Researcher: The target is a MaoC-like domain-containing protein from Nocardiaceae: MTASTTTSTTVASPADLLTYVGKPLGTSRWRHITQPDVDQFAKATGDEQWIHVDVERAKTGPFGGTIAHGYMTLSLVAPLFDDILKVENLGMGVNYGLNKTRFPAPVPVGSRVRLSATVANAEEIKGGVQIVASITIEREGGDKPVCIAEAVLRYYD

The starting nanobody, numbered sequentially, is: QVQLVESGGGLVQAGGSLRLSCAASRSTFIIYMMGWYRQAPGKQRELVADINIKGGTNYADSVKGRFTIARDNAKNTAYLQMNSLKPEDTAVYYCNAIEWVDGLQQLWGQGTQVTVSS

The two are predicted to dock like this:
């Protein structure tokens, strides 16, 4: 039975993030990657390549089954990051952008993934603080991350 | 880096058999797919057979029932047993492997001549 421990950081205000450079924020819940979710993402984006959606063909494809889109895995940053960082006295949080992203390993459908992050940089901006979060998404039972990314997040007073 | 080491080609009479081998050496990455393509003079390269890491296979219609592909994951080696060979099977056979290095990457062997005489 895999331990499902979530750890998190709570800060009293956006300004407190300035003191977190180099510090880990926590680890999210496990998220189950399902074929229906992948099918919905494929339909919404138009990326309906057989490696994602054709279950029967994928059985003899490279992965022995379907895999999630790399961009779907990246999109999980938004909901999973909420598990690991709470900013109090917050006006608004904004996903401002990404610096670098890599997909070092595929995500087989049926896998569980989770996110962890460290603050790589933090700086004052008008009305708040911007951080760069160094994000790792791992697969249960995998030995390489399925996504590594630098997320640029803004937290306004 | 990863190299594909091929063996087993040659000249054989129609109705005969050959067994090709392809080993992926020194890979630190998972080899998800291994297989063979073939190319006869003046023709396009075509898939002959492949096998994924879970044992799932694909075969070209022209070889079904005559060729069998297998792999030994511990050795990163694939084998193509070619039975009931026909002159139409004459071609250069290229080992192909698919690994994941920040995305899918294909590896190709240098090719092995198979010649089937009447």
């Amino acid at each position: 039975m895999t331990a499902s421990t979530t750890t998190s950081t709570t800060v009293a205000s956006p300004a407190d993030l300035l003191t977190y450079v180099g510090k880990p924020l926590g680890t999210s819940r496990w998220r189950h990657i399902t074929q229906p979710d992948v099918d919905q993402f494929a339909k919404a984006t138009g990326d309906e390549q057989w490696i994602h959606v054709d279950v029967e063909r994928a059985k003899t494809g490279p992965f022995g089954g379907t895999i999630a889109h790399g961009y779907m895995t990246l999109s999980l940053v938004a909901p999973l990051f909420d598990d690991i960082l709470k900013v109090e006295n917050l006006g608004m949080g904004v996903n401002y952008g990404l610096n670098k992203t890599r997909f070092p390993a595929p995500v087989p459908v049926g896998s569980r993934v989770r996110l962890s992050a460290t603050v790589a940089n933090a700086e004052e901006i008008k009305g708040g603080v911007q951080i760069v979060a160094s994000i790792t998404i791992e697969r249960e039972g995998g030995d390489k991350p399925v996504c590594i990314a630098e997320a640029v997040l803004r937290y306004y007073d | 880096q990863v190299q594909l080491v091929e063996s087993g080609g040659g000249l054989v009479q129609a109705g005969g058999s050959l067994r090709l081998s392809c080993a992926a050496s020194r890979s630190t990455f998972i080899i998800y797919m291994m297989g063979w393509y073939r190319q006869a003079p003046g023709k396009q390269r075509e898939l002959v057979a492949d096998i994924n890491i879970k044992g799932g296979t694909n075969y070209a219609d022209s070889v079904k029932g005559r060729f069998t592909i297998a792999r030994d994951n511990a050795k990163n080696t694939a084998y193509l047993q070619m039975n009931s060979l026909k002159p139409e099977d004459t071609a250069v056979y290229y080992c192909n492997a698919i690994e994941w290095v920040d995305g899918l990457q294909q590896l190709w062997g240098q090719g092995t001549q198979v010649t089937v005489s009447s």

Modeller: All structures and binding effects here are computed, not measured.

Researcher: Before I put Y32W+W100V+D102S on the order sheet, does it hurt binding?

Modeller: Yes, predicted binding suffers badly. In the starting design, Tyr32 in CDR1 rests against the target's Pro62, Phe63 and Pro106. Trp100 in CDR3 lies against target Phe63, Ala105 and Pro106 and hydrogen-bonds to the backbone of Phe103 and Pro104, which the binder's Asp102 only grazes. The variant has no reliable placement. Valine probably cannot cover tryptophan's hydrophobic patch, but none of these replacements is isolated.

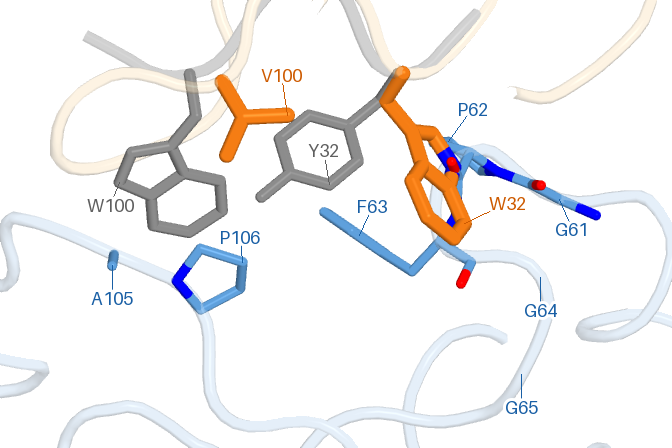
W100V and Y32W laid onto the earlier pose near target Pro62, Phe63, Ala105 and Pro106, with old side chains gray, new ones orange and target residues blue. These views use one predicted model apiece and draw its polar contacts as dashes; the description keeps to bonds found in a majority of the models.

Researcher: Would N52S+N58R+L104V be a stronger or a weaker candidate?

Modeller: Much weaker, the predictions suggest. In CDR2, Asn52 hydrogen-bonds to the backbone of target Lys59 and Gly61 and touches Pro62, while Asn58 bonds to target Thr60. Leu104 in CDR3 meets target Phe63. With no credible pose for the variant, I can only infer that some of this polar and hydrophobic fit is lost.

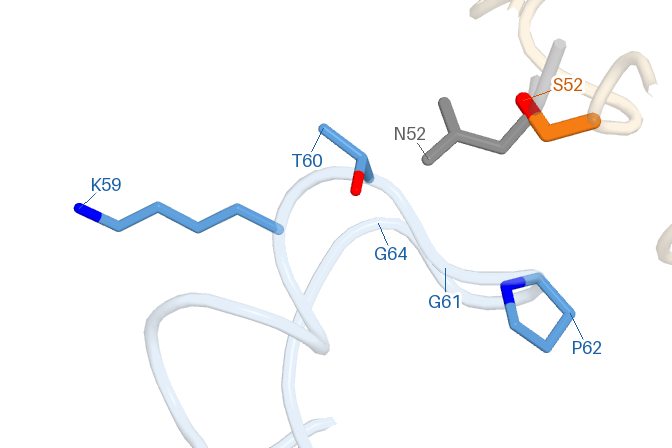
N52S beside target Lys59, Thr60, Gly61 and Pro62.

Researcher: I only have budget for improvements. Does M33W qualify?

Modeller: It doesn't; predicted binding falls steeply. Met33 in CDR1 sits against target Gly61 and Pro62, and the tryptophan variant finds no convincing position. A rigid ring may be hard to accommodate in these surroundings, though there are no new contacts to confirm that.

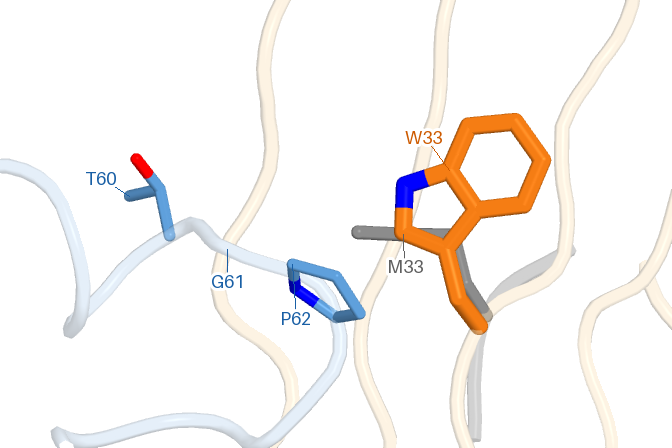
M33W near target Thr60, Gly61 and Pro62.

Researcher: Would ordering E99R cost me any binding?

Modeller: No, it is actually predicted to help, and it becomes the incumbent. This CDR3 position switches from negative to positive, but neither glutamate nor arginine touches the target consistently, so the contacts don't explain the gain.

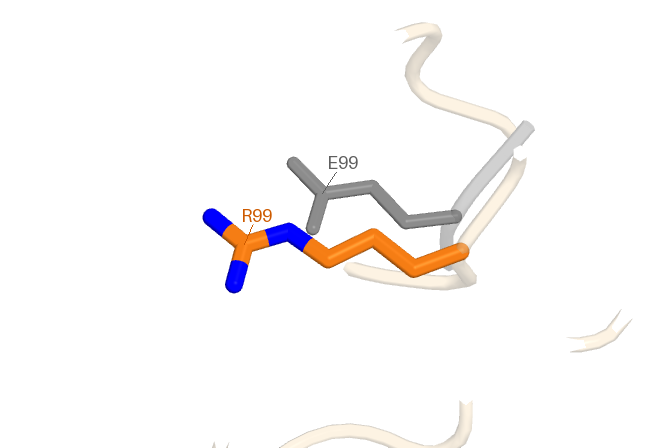
E99R, with no target residue close enough to draw.

Researcher: Is N52F+K54Y+D102Y stronger or weaker than that incumbent?

Modeller: Far weaker, by prediction, with no dependable pose. Phenylalanine cannot make Asn52's side-chain hydrogen bonds to the target backbone. The binder also gives up Lys54 in CDR2, which leans on target Gly64, and Asp102, which skims target Arg102, Phe103 and Pro104. Lost bonds or aromatic crowding could be responsible, but I can't separate the replacements.

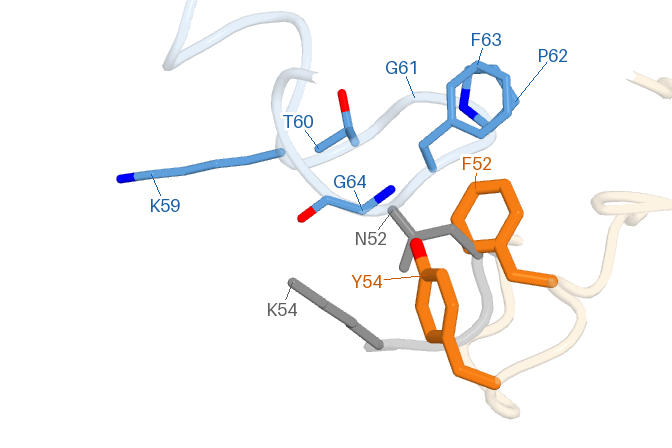
N52F and K54Y along the target stretch from Lys59 to Gly64.

Researcher: Does I30P+Y32E+G56D earn a place in the budget?

Modeller: It does; computed binding goes up, and all three replacements are carried forward. Position 30 in CDR1 has no lasting contact before or after. Glu32 keeps target Pro62 but gives up tyrosine's contacts with Phe63 and Pro106. In CDR2, Asp56 settles against target Thr60, which glycine hardly reached.

Elsewhere, target Arg57 gains a hydrogen bond from framework Tyr37 and a salt bridge from the binder's Asp50. Asn52 trades its bond to target Lys59 for one to Thr60's backbone and leaves Pro62, while binder Phe29 leaves target Lys144. The binder seems to reseat itself, perhaps profiting from engaging Arg57, but no single replacement can take the credit.

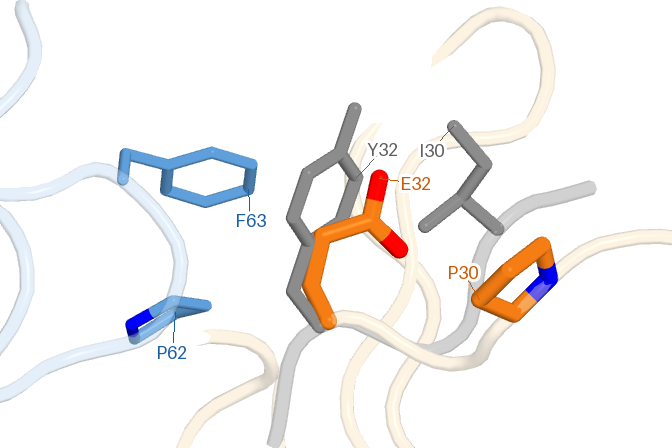
Y32E and I30P, with the old binder laid onto the new pose and target Pro62 and Phe63 drawn.

Researcher: Before D50Y goes on the order sheet, does it hurt?

Modeller: Yes, modelled binding suffers greatly. Asp50 in CDR2 loses its salt bridge with target Arg57. Tyrosine instead hydrogen-bonds to Arg57's backbone and to Thr60, which it also lies against, and the binder's Met33 gains target Trp50 as Ile98 loses it. I infer that neutral contacts make a poor substitute for the charge pair.

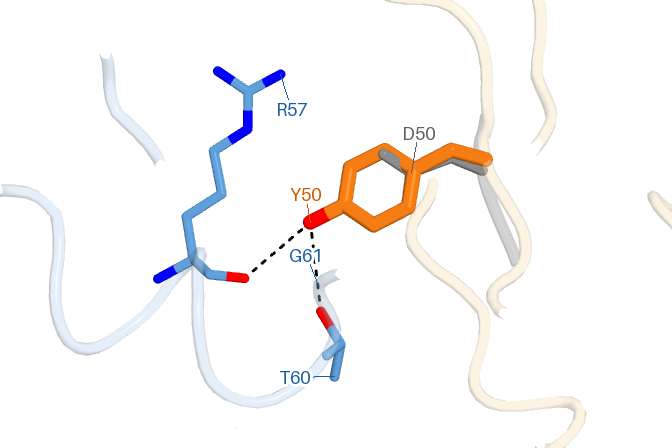
D50Y with target Arg57, Thr60 and Gly61.

Researcher: Is N52S alone a stronger or a weaker candidate?

Modeller: Much weaker, according to the prediction. The incumbent's Asn52 hydrogen-bonds to the backbone of target Thr60 and Gly61, whereas serine holds no consistent contact. It is still polar, but probably too short. This time the loss belongs to that one replacement.

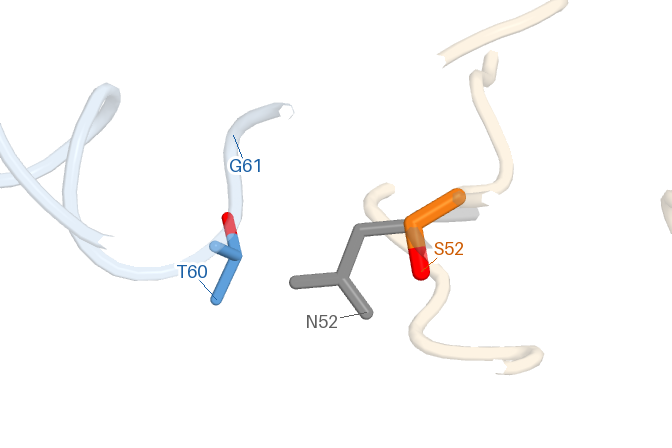
N52S next to target Thr60 and Gly61.

Researcher: Does M33L qualify as an improvement?

Modeller: It doesn't; predicted binding is flat, so Met33 stays. Leucine keeps methionine's contacts with target Gly61 and Pro62 and adds Trp50, while the binder's Asn58 loses its bond to target Thr60. The site appears to accept another hydrophobic side chain, with the gain and loss perhaps cancelling.

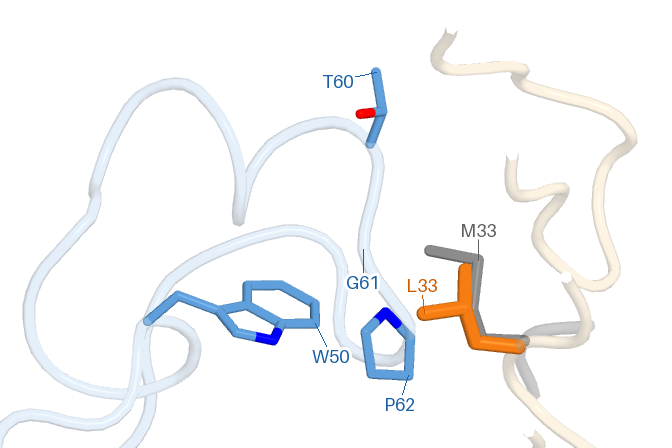
M33L among target Trp50, Thr60, Gly61 and Pro62.

Researcher: If I order N52H+D56Y+N58D, does binding suffer?

Modeller: Yes, severely in the model, which gives no trustworthy pose. All three original CDR2 residues engage target Thr60, the asparagines through hydrogen bonds and Asp56 through close contact, and Asn52 also bonds to Gly61. Changing their shapes and charges together plausibly breaks that grip, though the individual effects are unknown.

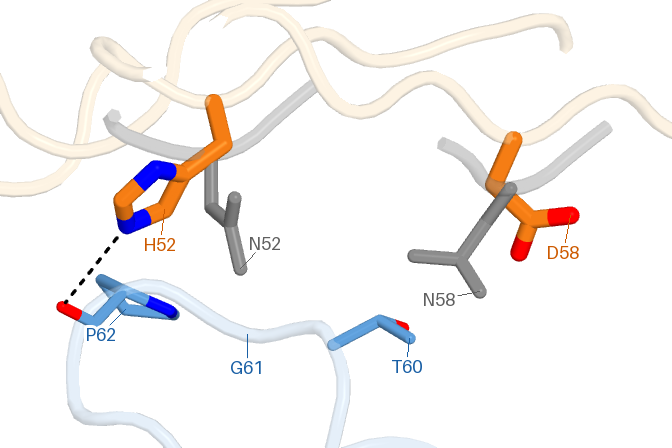
N52H and N58D near target Thr60, Gly61 and Pro62.

Researcher: Would N58L be stronger or weaker?

Modeller: Neither; it is predicted to be equivalent, and the incumbent stands. Leucine exchanges Asn58's hydrogen bond to target Thr60 for contact with Arg57, and the binder's Ile98 slips off target Trp50. That hydrogen bond therefore looks replaceable.

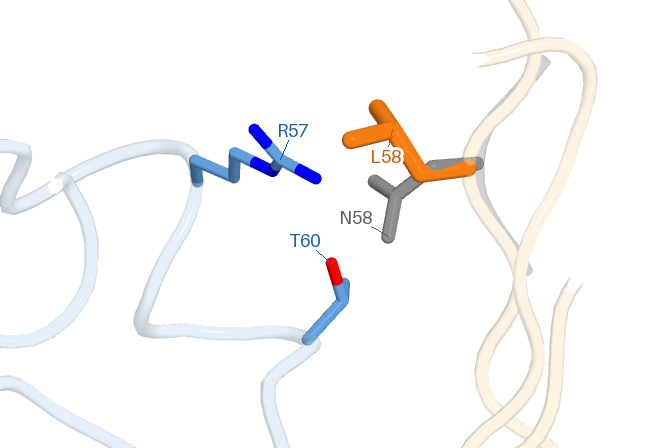
N58L beside target Arg57 and Thr60.

Researcher: Is E32K worth any of my budget?

Modeller: No; expected binding is level, so Glu32 remains. Glutamate and lysine both rest against target Pro62. Since reversing the charge changes so little, the contact probably relies on the hydrocarbon portion they share.

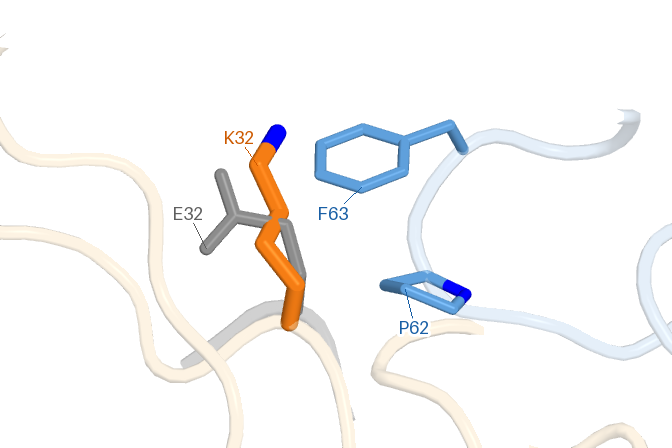
E32K with target Pro62 and Phe63.

Researcher: Before I order D102G, does it damage binding?

Modeller: Yes, the predicted damage is large. In the incumbent, the binder's Asp102 lies against the target's Arg102 and forms a salt bridge with it. Glycine merely brushes target Phe103 and Pro104. Binder Asn58 also loses target Thr60, and Ile98 loses Trp50. Removing the charge and loosening CDR3 could both contribute.

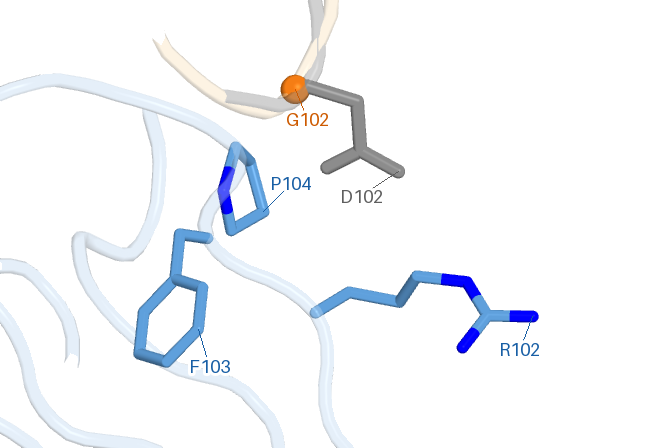
D102G near target Arg102, Phe103 and Pro104.

Researcher: Is M33W stronger or weaker when made on the present incumbent?

Modeller: Stronger, the prediction says, and it becomes the new incumbent. Tryptophan keeps Met33's contacts with target Gly61 and Pro62 and adds Trp50. Framework Leu47 now meets target Arg57, and in CDR3 Ile98 reaches target Phe63 and Gln106 hydrogen-bonds to target Gln49. Asn52 loses its bond to target Gly61.

The same replacement fares very poorly on the starting design, which lacks E99R and I30P+Y32E+G56D, so the reseated binder may offer the ring room it previously lacked. Leucine also reaches Trp50 without a gain, which suggests that the broader ring or the accompanying contacts matter.

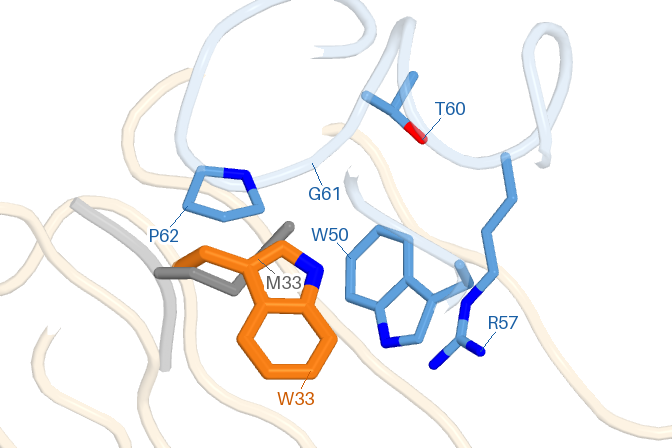
M33W among target Trp50, Arg57, Thr60, Gly61 and Pro62.

Researcher: Does G103A make the budget?

Modeller: It doesn't; computed binding goes down. The binder's Gly103 in CDR3 makes a backbone-to-backbone hydrogen bond with the target's Phe103, whereas alanine only skims target Phe103 and Pro104. Binder Asn52 gains contact with target Thr60, but Leu47 leaves Arg57. The added methyl may crowd the site or disfavor the loop shape that allows the bond.

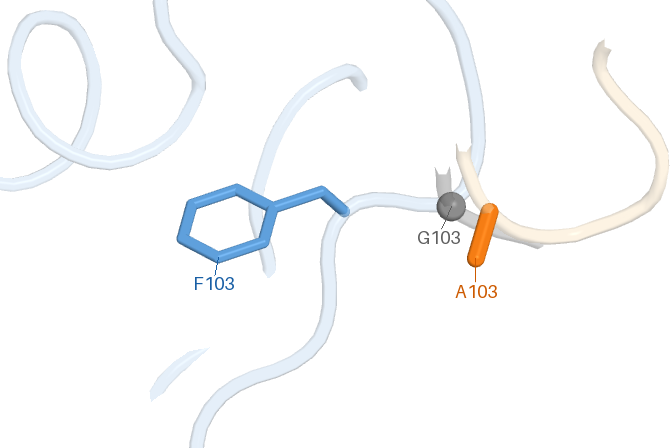
G103A beside target Phe103.

Researcher: Which design is best overall?

Modeller: The one carrying I30P+Y32E+M33W+G56D+E99R, predicted to bind far better than the start, with a confidently modelled interface: QVQLVESGGGLVQAGGSLRLSCAASRSTFPIEWMGWYRQAPGKQRELVADINIKGDTNYADSVKGRFTIARDNAKNTAYLQMNSLKPEDTAVYYCNAIRWVDGLQQLWGQGTQVTVSS

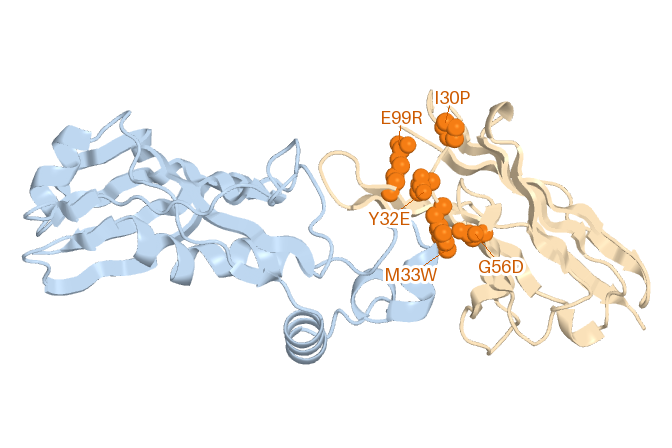
The final complex, with the target pale blue, the binder pale orange and side chains that differ from the start as orange spheres.

Researcher: What does this target want from a binder?

Modeller: The predictions favor hydrophobic coverage held in place by specific polar contacts. The binder's Trp33, Ile98 and Leu104 together cover target Trp50, Ile51 and the Gly61 to Phe63 loop. Trp100 spans target Phe63, Ile67 and Phe103 to Pro106 and bonds to the backbone there, although its contribution is never isolated.

On the polar side, they favor an acid at binder position 50 for target Arg57, flanked by Tyr37 and Leu47, and asparagine at 52 for Thr60's backbone. CDR3 does best with glycine at 103 and aspartate at 102, whose partner in the final model is target Lys144 rather than Arg102. Binder position 32 tolerates either charge, and 58 accepts leucine.

The changes to avoid are removing the charge at 50 or 102, shortening 52 and enlarging 103. Tryptophan at 33 is favored only in the company of the other retained replacements.